Researcher: The target is a HicB-like antitoxin domain protein from candidate-phyla bacteria. The site is a helix with a neighbouring strand and loop, and the binder is a nanobody.

Target sequence: MAHQKTVLDYRVILKPDKHSGSDKPCYSAFCPTLGLVDDGDTPEEALKNIKNTIRFHLQCLQQENKDIPADRPNEELITITQVPFPLNPLSRLAI

Starting nanobody: EVQLLESGGGLVQPGGSLRLSCAASGFTISKYPLSWVRQAPGKGPEWVSGIIRSGGITYYADSVKGRFTISRDNSKNTLYLQMNSLRAEDTAVYYCARNDSDSEVPESGYRGQGTLVTVSS

Structure prediction before any mutation:
Amino acid sequence: MAHQKTVLDYRVILKPDKHSGSDKPCYSAFCPTLGLVDDGDTPEEALKNIKNTIRFHLQCLQQENKDIPADRPNEELITITQVPFPLNPLSRLAI
Amino acid sequence: EVQLLESGGGLVQPGGSLRLSCAASGFTISKYPLSWVRQAPGKGPEWVSGIIRSGGITYYADSVKGRFTISRDNSKNTLYLQMNSLRAEDTAVYYCARNDSDSEVPESGYRGQGTLVTVSS
Repeated sequence: MAHQKTVLDYRVILKPDKHSGSDKPCYSAFCPTLGLVDDGDTPEEALKNIKNTIRFHLQCLQQENKDIPADRPNEELITITQVPFPLNPLSRLAI
Repeated sequence: EVQLLESGGGLVQPGGSLRLSCAASGFTISKYPLSWVRQAPGKGPEWVSGIIRSGGITYYADSVKGRFTISRDNSKNTLYLQMNSLRAEDTAVYYCARNDSDSEVPESGYRGQGTLVTVSS
């Protein structure tokens, strides 16, 4: 039953980034459920690239006879919370 | 023009080793996921191994796991398959393949002419 779905859901985190050795902007894309990373020069390209990487990854998992992980967006809530915190002037945020 | 050129096949005894090469031209290999596929005489194609476009994750058919290693060298635009502990059932023509991620036809990909590996006493 689960292997008959035509569309699988995966959350993707897109982040602005820069090409190595250049000021040209790009985007990185991360799929936490599969542990996959990709990139592109625009958000649209980064998303296209990670979709294609996901598709290839899933094909390989099937060839290896492995279970296919997927996200369950109607069973999960993903949100951002804000924490007021007075930073010590000598501290740095890790990024 | 996209081209893939396999080399490194030959006659080898059981238990021996070979390294296959796939020289790519007309595209940058680090932009595409790549696979090795083999076809034994009188049989259909069998997927052997894959590597994602970043190069960080590799995959193997159960029949070759632990014996074969896929790798690539982006500076030479070349994909490799290191084959160790070869067996008679590994006898086949080996092809490297690129999925055509720019096509709306999922089965349309590129592969080379292949290189023959014969494992025999």

Modeller: All structures and binding effects here are computed, not measured. Numbering runs sequentially along each chain, without an antibody scheme. Each step makes swaps in the binder and is compared with the parent sequence, the best design so far.

Researcher: What comes of glycine in place of Pro33 in CDR1, lysine in place of Gly50 and leucine in place of Arg53 in CDR2, and glutamate in place of Asp102 in CDR3?

Modeller: The calculation strongly disfavors them. In the parent, Pro33 rests on target Phe56, Gly50 grazes it, Arg53 forms salt bridges with target Asp38 and Asp39, and Asp102 pairs with target Lys48. The variant cannot be placed reliably, and no single swap can be blamed.

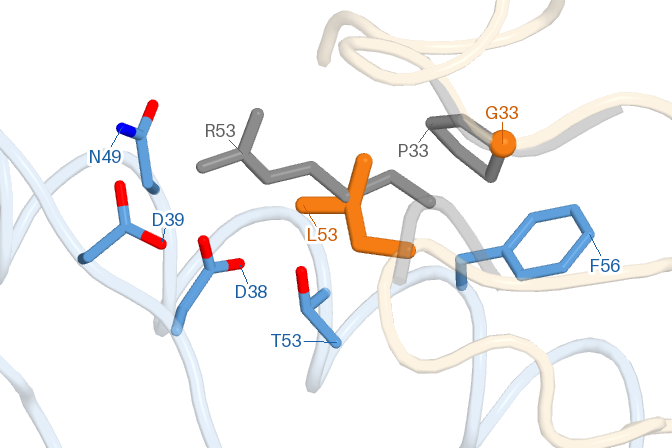
Leucine in place of Arg53 and glycine in place of Pro33, overlaid on the parent's pose, with old side chains gray, new ones orange and target residues, including Asp38 and Phe56, blue. These views use one predicted model apiece and draw its polar contacts as dashes; the text counts only contacts that most of the models share.

Researcher: And proline in place of Thr28 and histidine in place of Leu34 in CDR1, with tyrosine in place of Asn99 and alanine in place of Ser101 in CDR3?

Modeller: Predicted binding is about the same, so the parent stays. Tyr99 keeps contact with target Phe56 but loses asparagine's hydrogen bond to target Gln59. It and Ala101 now lie against target Arg55, perhaps offsetting that loss. The CDR1 contacts do not change.

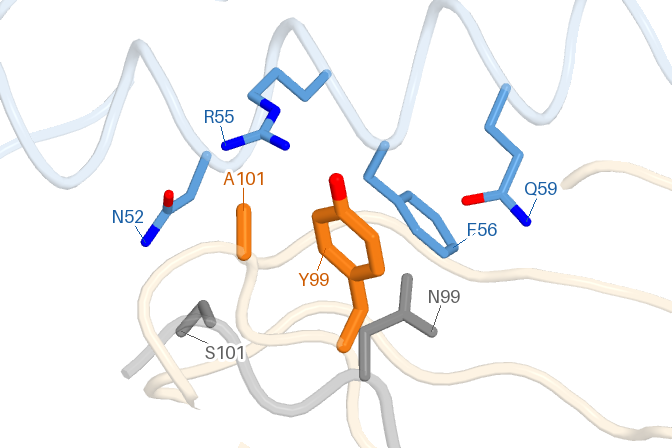
Tyrosine in place of Asn99 and alanine in place of Ser101, with target Arg55, Phe56 and Gln59.

Researcher: What about glutamate in place of Tyr59, in CDR2?

Modeller: It is predicted to bind much more weakly. The tyrosine lies across target Phe56, His57, Cys60 and Glu64 and hydrogen-bonds to that histidine, whereas the variant has no dependable pose. Glutamate probably cannot replace the ring's surface, and target Glu64 may repel it.

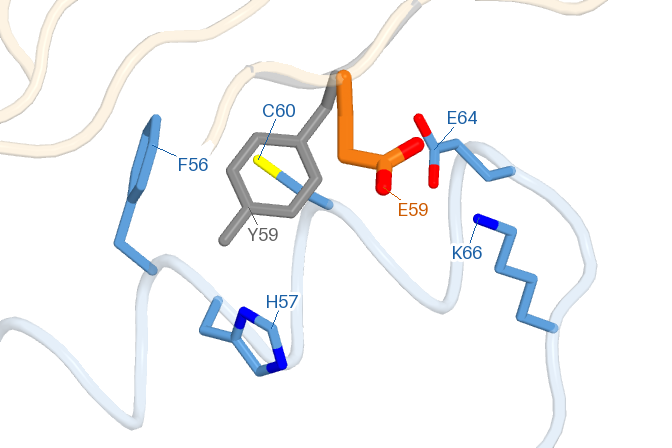
Glutamate in place of Tyr59, overlaid on the parent's pose, with target Phe56, His57, Cys60 and Glu64.

Researcher: Isoleucine in place of Arg53?

Modeller: The modelled interface deteriorates. Arginine pairs with both aspartates on the target's strand and contacts target Asn49; with isoleucine, the binder's placement becomes uncertain. A hydrocarbon side chain offers those acids no countercharge, which is the likely cost.

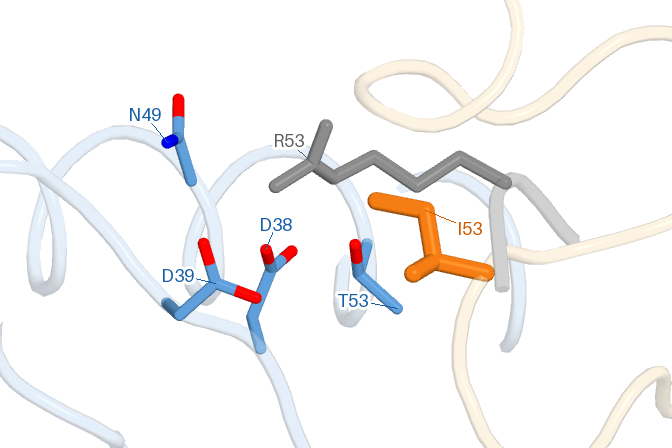
Isoleucine in place of Arg53, with target Asp38, Asp39 and Asn49.

Researcher: Take histidine in place of Leu34, proline in place of Ser54 in CDR2, and, in CDR3, threonine in place of Val105 and tyrosine in place of Glu107.

Modeller: This variant is predicted to bind more tightly and becomes the parent sequence. Ser54 has no steady partner, but Pro54 sits against target Asp38 and Thr53. His34, Thr105 and Tyr107 only brush the target. Elsewhere, binder Ser103 gains a backbone hydrogen bond to target Gln59, and binder Pro106 meets target Phe56. Binder Ile52 shifts from target Phe56 to Thr53, while Arg53 loses its packing on target Asp38 and its bridge to Asp39. Proline may steady CDR2, but the credit belongs to the group.

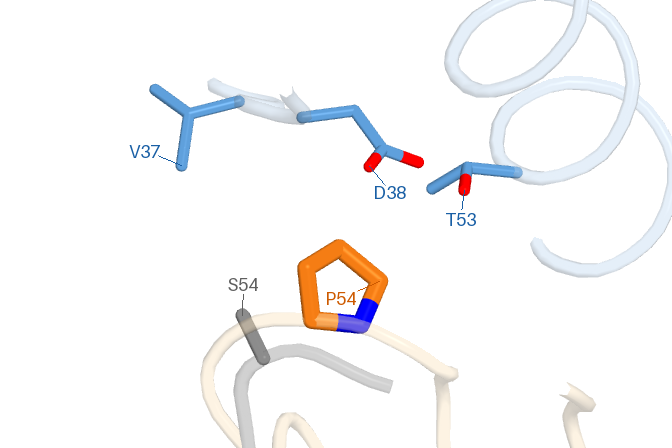
Proline in place of Ser54, with target Val37, Asp38 and Thr53.

Researcher: How does tryptophan in place of Asn99 fare?

Modeller: The modelled interface improves, and the swap carries forward. Tryptophan keeps asparagine's contact with target Phe56 and hydrogen bond to Gln59, and adds packing against target Asn52, Arg55 and Gln59. Its broad ring probably helps by covering more helix while still offering a hydrogen-bond donor.

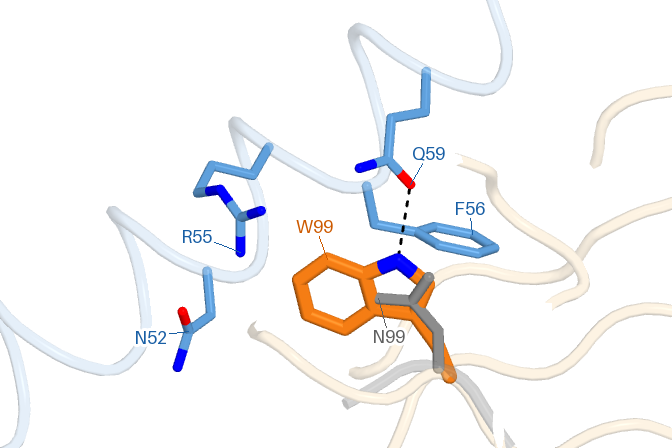
Tryptophan in place of Asn99, with target Asn52, Arg55, Phe56 and Gln59.

Researcher: And proline in place of Thr28 alone?

Modeller: The calculation is essentially indifferent, so threonine stays. Neither residue makes lasting contact with the target.

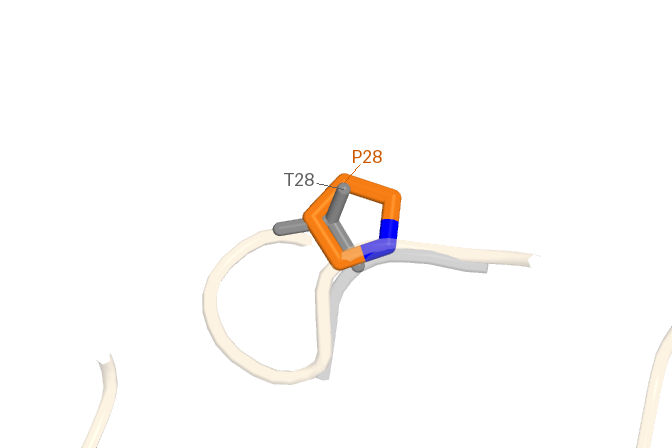
Proline in place of Thr28, with no target residue near enough to draw.

Researcher: What of lysine in place of Arg53, plus tyrosine in place of Ser101, serine in place of Thr105 and glutamate in place of Pro106 in CDR3?

Modeller: That step is disfavored by the calculation. Lys53 keeps the salt bridge to target Asp38, Tyr101 adds contacts with target Lys48 and Asn52, and Ser105 stays peripheral. Pro106, however, covers target Phe56, Gln59, Cys60 and Gln63, whereas glutamate hydrogen-bonds to the two glutamines and packs only against Gln63. Losing nonpolar cover may be the cost, though that swap is not isolated.

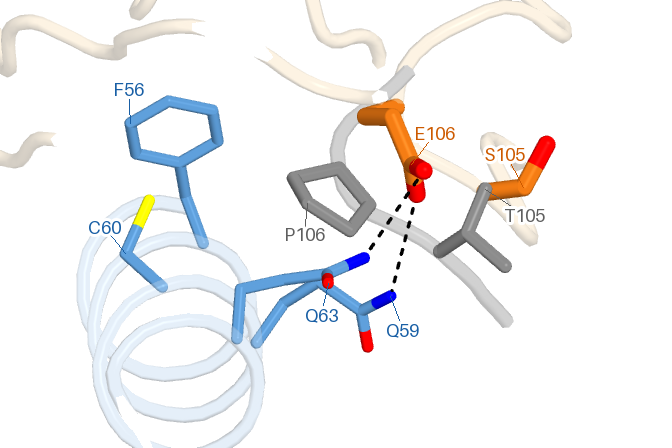
Glutamate in place of Pro106 and serine in place of Thr105, with target Phe56, Gln59, Cys60 and Gln63.

Researcher: Methionine in place of Ile57, in CDR2?

Modeller: Predicted binding hardly moves, and the parent is kept. Isoleucine skims target Gly35 and Leu36. Methionine settles against that leucine and binder Pro54 reaches target Val37, but the added contacts bring no clear benefit.

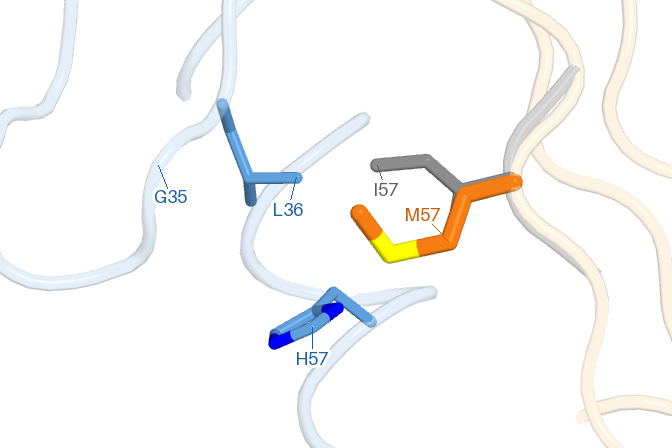
Methionine in place of Ile57, with target Gly35, Leu36 and His57.

Researcher: Consider valine in place of Pro33, valine in place of Ile51 and histidine in place of Ile52 in CDR2, and leucine in place of Glu104 in CDR3.

Modeller: The modelled interface deteriorates sharply. Yet Val33 still meets target Phe56, Val51 still grazes it, and His52 still meets target Thr53. Leu104 picks up target His3, binder Arg53 regains its bridge to target Asp39, and binder Pro54 leaves target Thr53. These modest changes do not explain so large a drop.

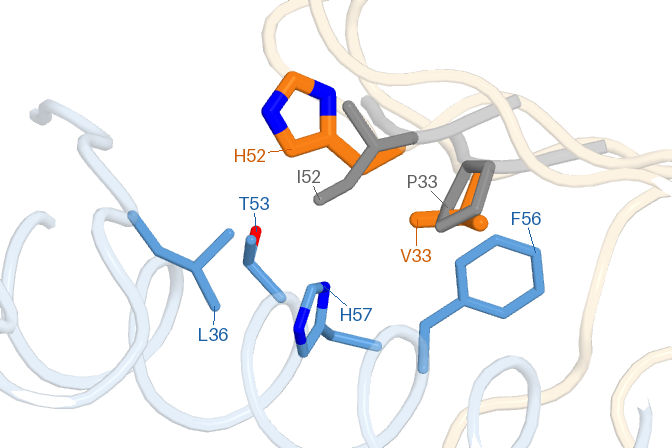
Histidine in place of Ile52 and valine in place of Pro33, with target Thr53, Phe56 and His57.

Researcher: What does arginine in place of His34 do?

Modeller: The variant is predicted to bind far more weakly. Both residues scarcely reach target Phe56, so contacts give no explanation. This position usually faces a nanobody's core, where a long, charged arginine may fit less well than leucine or histidine.

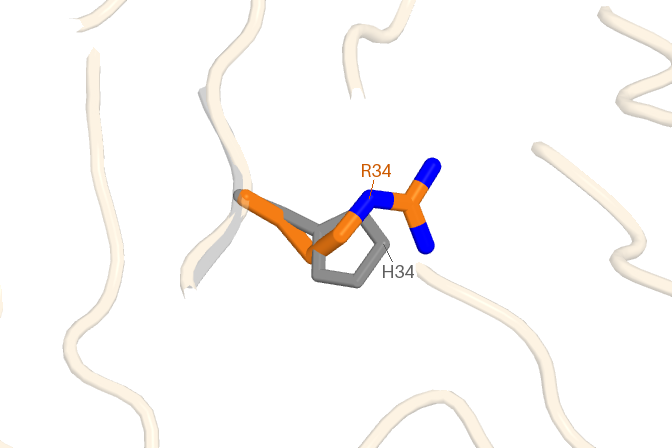
Arginine in place of His34, with no target residue close enough to show.

Researcher: And asparagine in place of Gly50?

Modeller: It is heavily disfavored by the calculation. Glycine lies just within reach of target Phe56, and with asparagine no trustworthy pose emerges. There may be little room for a side chain, which would also fit the earlier step containing lysine here.

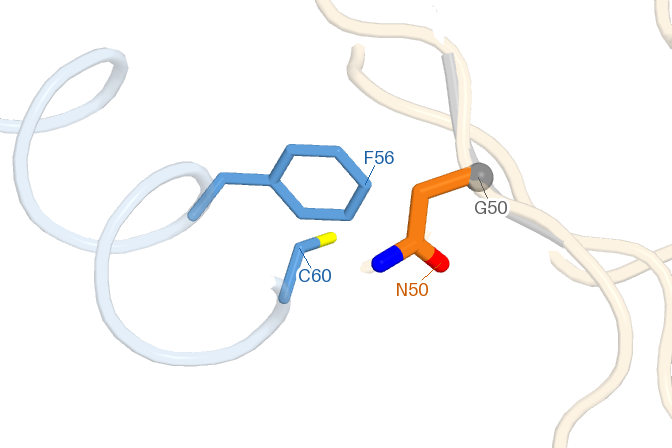
Asparagine in place of Gly50, overlaid on the parent's pose, with target Phe56 and Cys60.

Researcher: How about asparagine in place of Pro54, phenylalanine in place of Tyr59, threonine in place of Trp99 and leucine in place of Tyr107?

Modeller: Much weaker binding is predicted. Asn54 trades proline's packing for a hydrogen bond to the backbone of target Val37. Phe59 loses the hydrogen bond to target His57 and the contact with Phe56. Thr99 keeps only target Phe56 among tryptophan's partners, and Leu107 has no steady contact. Thinner coverage of the helix is a plausible cause, but the swaps cannot be separated.

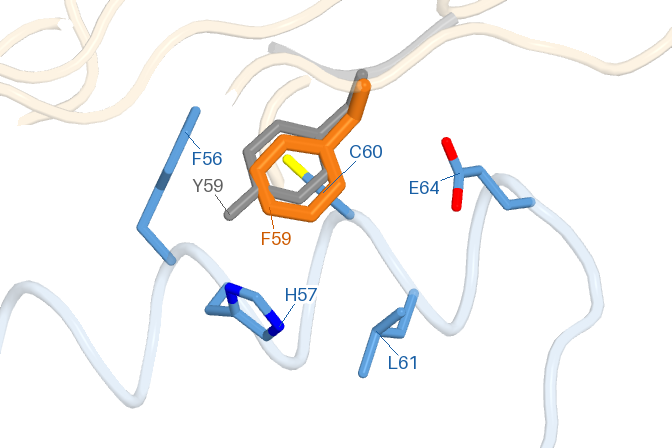
Phenylalanine in place of Tyr59, with target Phe56, His57, Cys60 and Glu64.

Researcher: Serine in place of Gly55, in CDR2?

Modeller: The calculation favors it, and it joins the parent sequence. Glycine has no steady contact, and serine only brushes target Val37. Nearby, though, binder Ile52 gains target Phe56 and His57, and the backbone of binder Arg53 hydrogen-bonds to target Thr53, which binder Pro54 releases. The benefit may be indirect, through a changed loop shape.

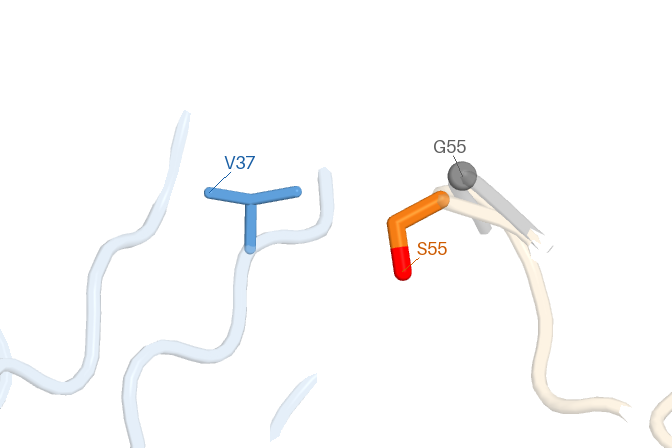
Serine in place of Gly55, with target Val37.

Researcher: What happens with tyrosine in place of Trp99?

Modeller: The two are about level in the calculation, so tryptophan remains. Tyrosine still covers target Asn52, Phe56 and Gln59, keeps the bond to Gln59, and exchanges packing on target Arg55 for a hydrogen bond. Either polar aromatic seems to serve in this parent, although tyrosine brought no net gain in its earlier combination.

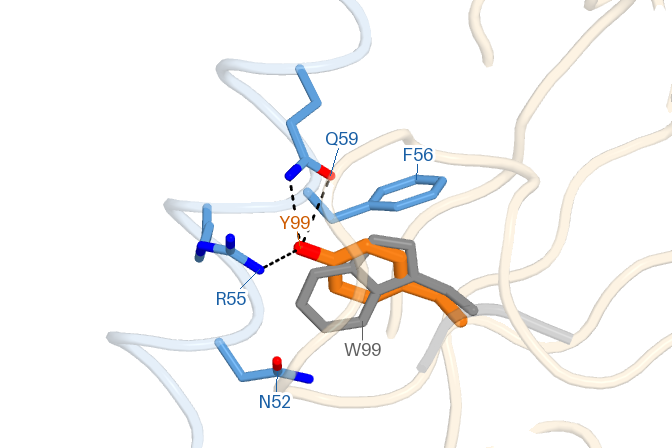
Tyrosine in place of Trp99, with target Asn52, Arg55, Phe56 and Gln59.

Researcher: And serine in place of Tyr59?

Modeller: This one is predicted to bind more weakly. Serine loses target Phe56 and His57 and hardly reaches Cys60 and Glu64. A new salt bridge from binder Lys65 to target Glu64 does not compensate. As with glutamate, the missing ring is the likely problem.

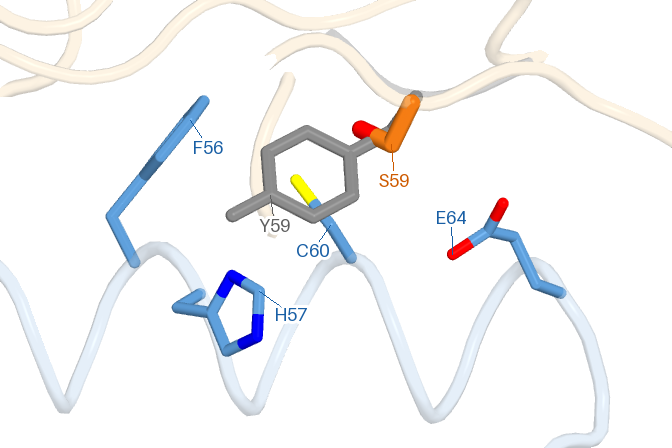
Serine in place of Tyr59, with target Phe56, His57, Cys60 and Glu64.

Researcher: Tyrosine in place of Arg53?

Modeller: The calculation disfavors it. The salt bridge to target Asp38 and the backbone bond to target Thr53 give way to glancing contacts, although binder Ser55 gains a bond to the backbone of target Val37. Together with isoleucine, this suggests that positive charge matters here.

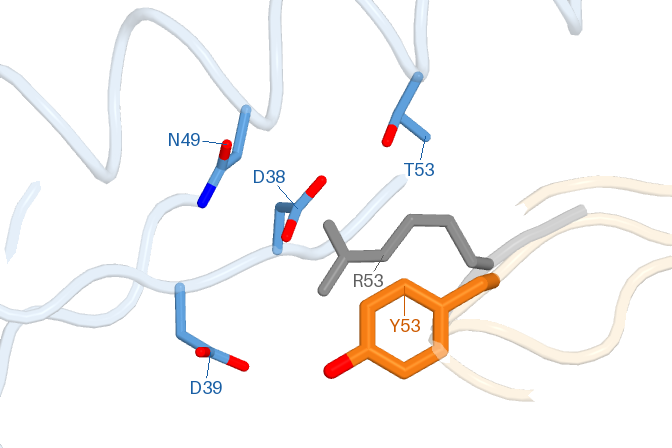
Tyrosine in place of Arg53, with target Asp38, Asp39 and Thr53.

Researcher: What about glutamate in place of Ile51, with glycine in place of Trp99, proline in place of Ser103 and leucine in place of Glu104?

Modeller: The modelled interface deteriorates severely, leaving no reliable pose. Glycine removes the ring that covers the target's helix, and proline may disrupt Ser103's backbone bond to target Gln59. Ile51 and Glu104 have only faint contacts to lose, but any of the swaps could contribute.

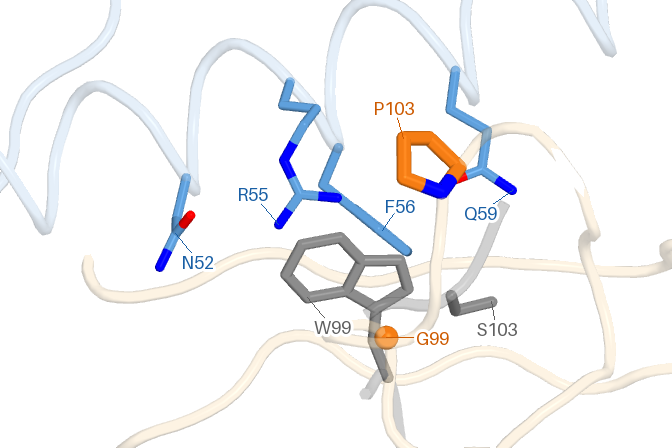
Glycine in place of Trp99 and proline in place of Ser103, with target Arg55, Phe56 and Gln59.

Researcher: And valine in place of Ile51 by itself?

Modeller: Predicted binding is essentially unchanged, and isoleucine stays. Both only skim target Phe56, so this swap alone is unlikely to explain the drop in the earlier group containing it.

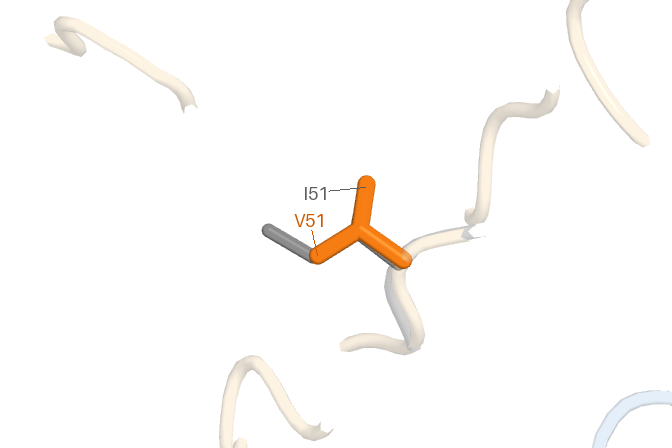
Valine in place of Ile51, with no target residue within drawing range.

Researcher: Which design is best overall?

Modeller: The parent carrying His34, Pro54, Ser55, Trp99, Thr105 and Tyr107. It is predicted to bind far more tightly than the start, with a confidently modelled interface.

Its sequence: EVQLLESGGGLVQPGGSLRLSCAASGFTISKYPHSWVRQAPGKGPEWVSGIIRPSGITYYADSVKGRFTISRDNSKNTLYLQMNSLRAEDTAVYYCARWDSDSETPYSGYRGQGTLVTVSS

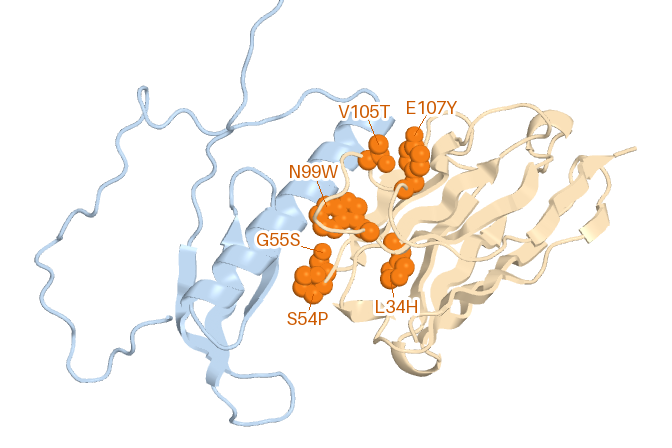
The whole final complex, with the target pale blue, the binder pale orange and side chains that differ from the start as orange spheres.

Researcher: So what does this target want from a binder?

Modeller: The predictions favor broad coverage of the helix around target Phe56. On the binder, that means tyrosine at 59 and tryptophan or tyrosine at 99, supported by nonpolar Pro33, Ile52 and Pro106, with framework Trp47 against target Cys60, Gln63 and Glu64. They also favor a positive residue at binder position 53 facing target Asp38, arginine being the best supported, and serine at 55. Binder Pro54 is favored only as part of a group.

The calculations argue against removing the ring at binder position 59 or the charge at 53, enlarging Gly50, or putting arginine at 34. Small residues at 99 and glutamate at 106 also look unfavorable, though that evidence comes from combined swaps.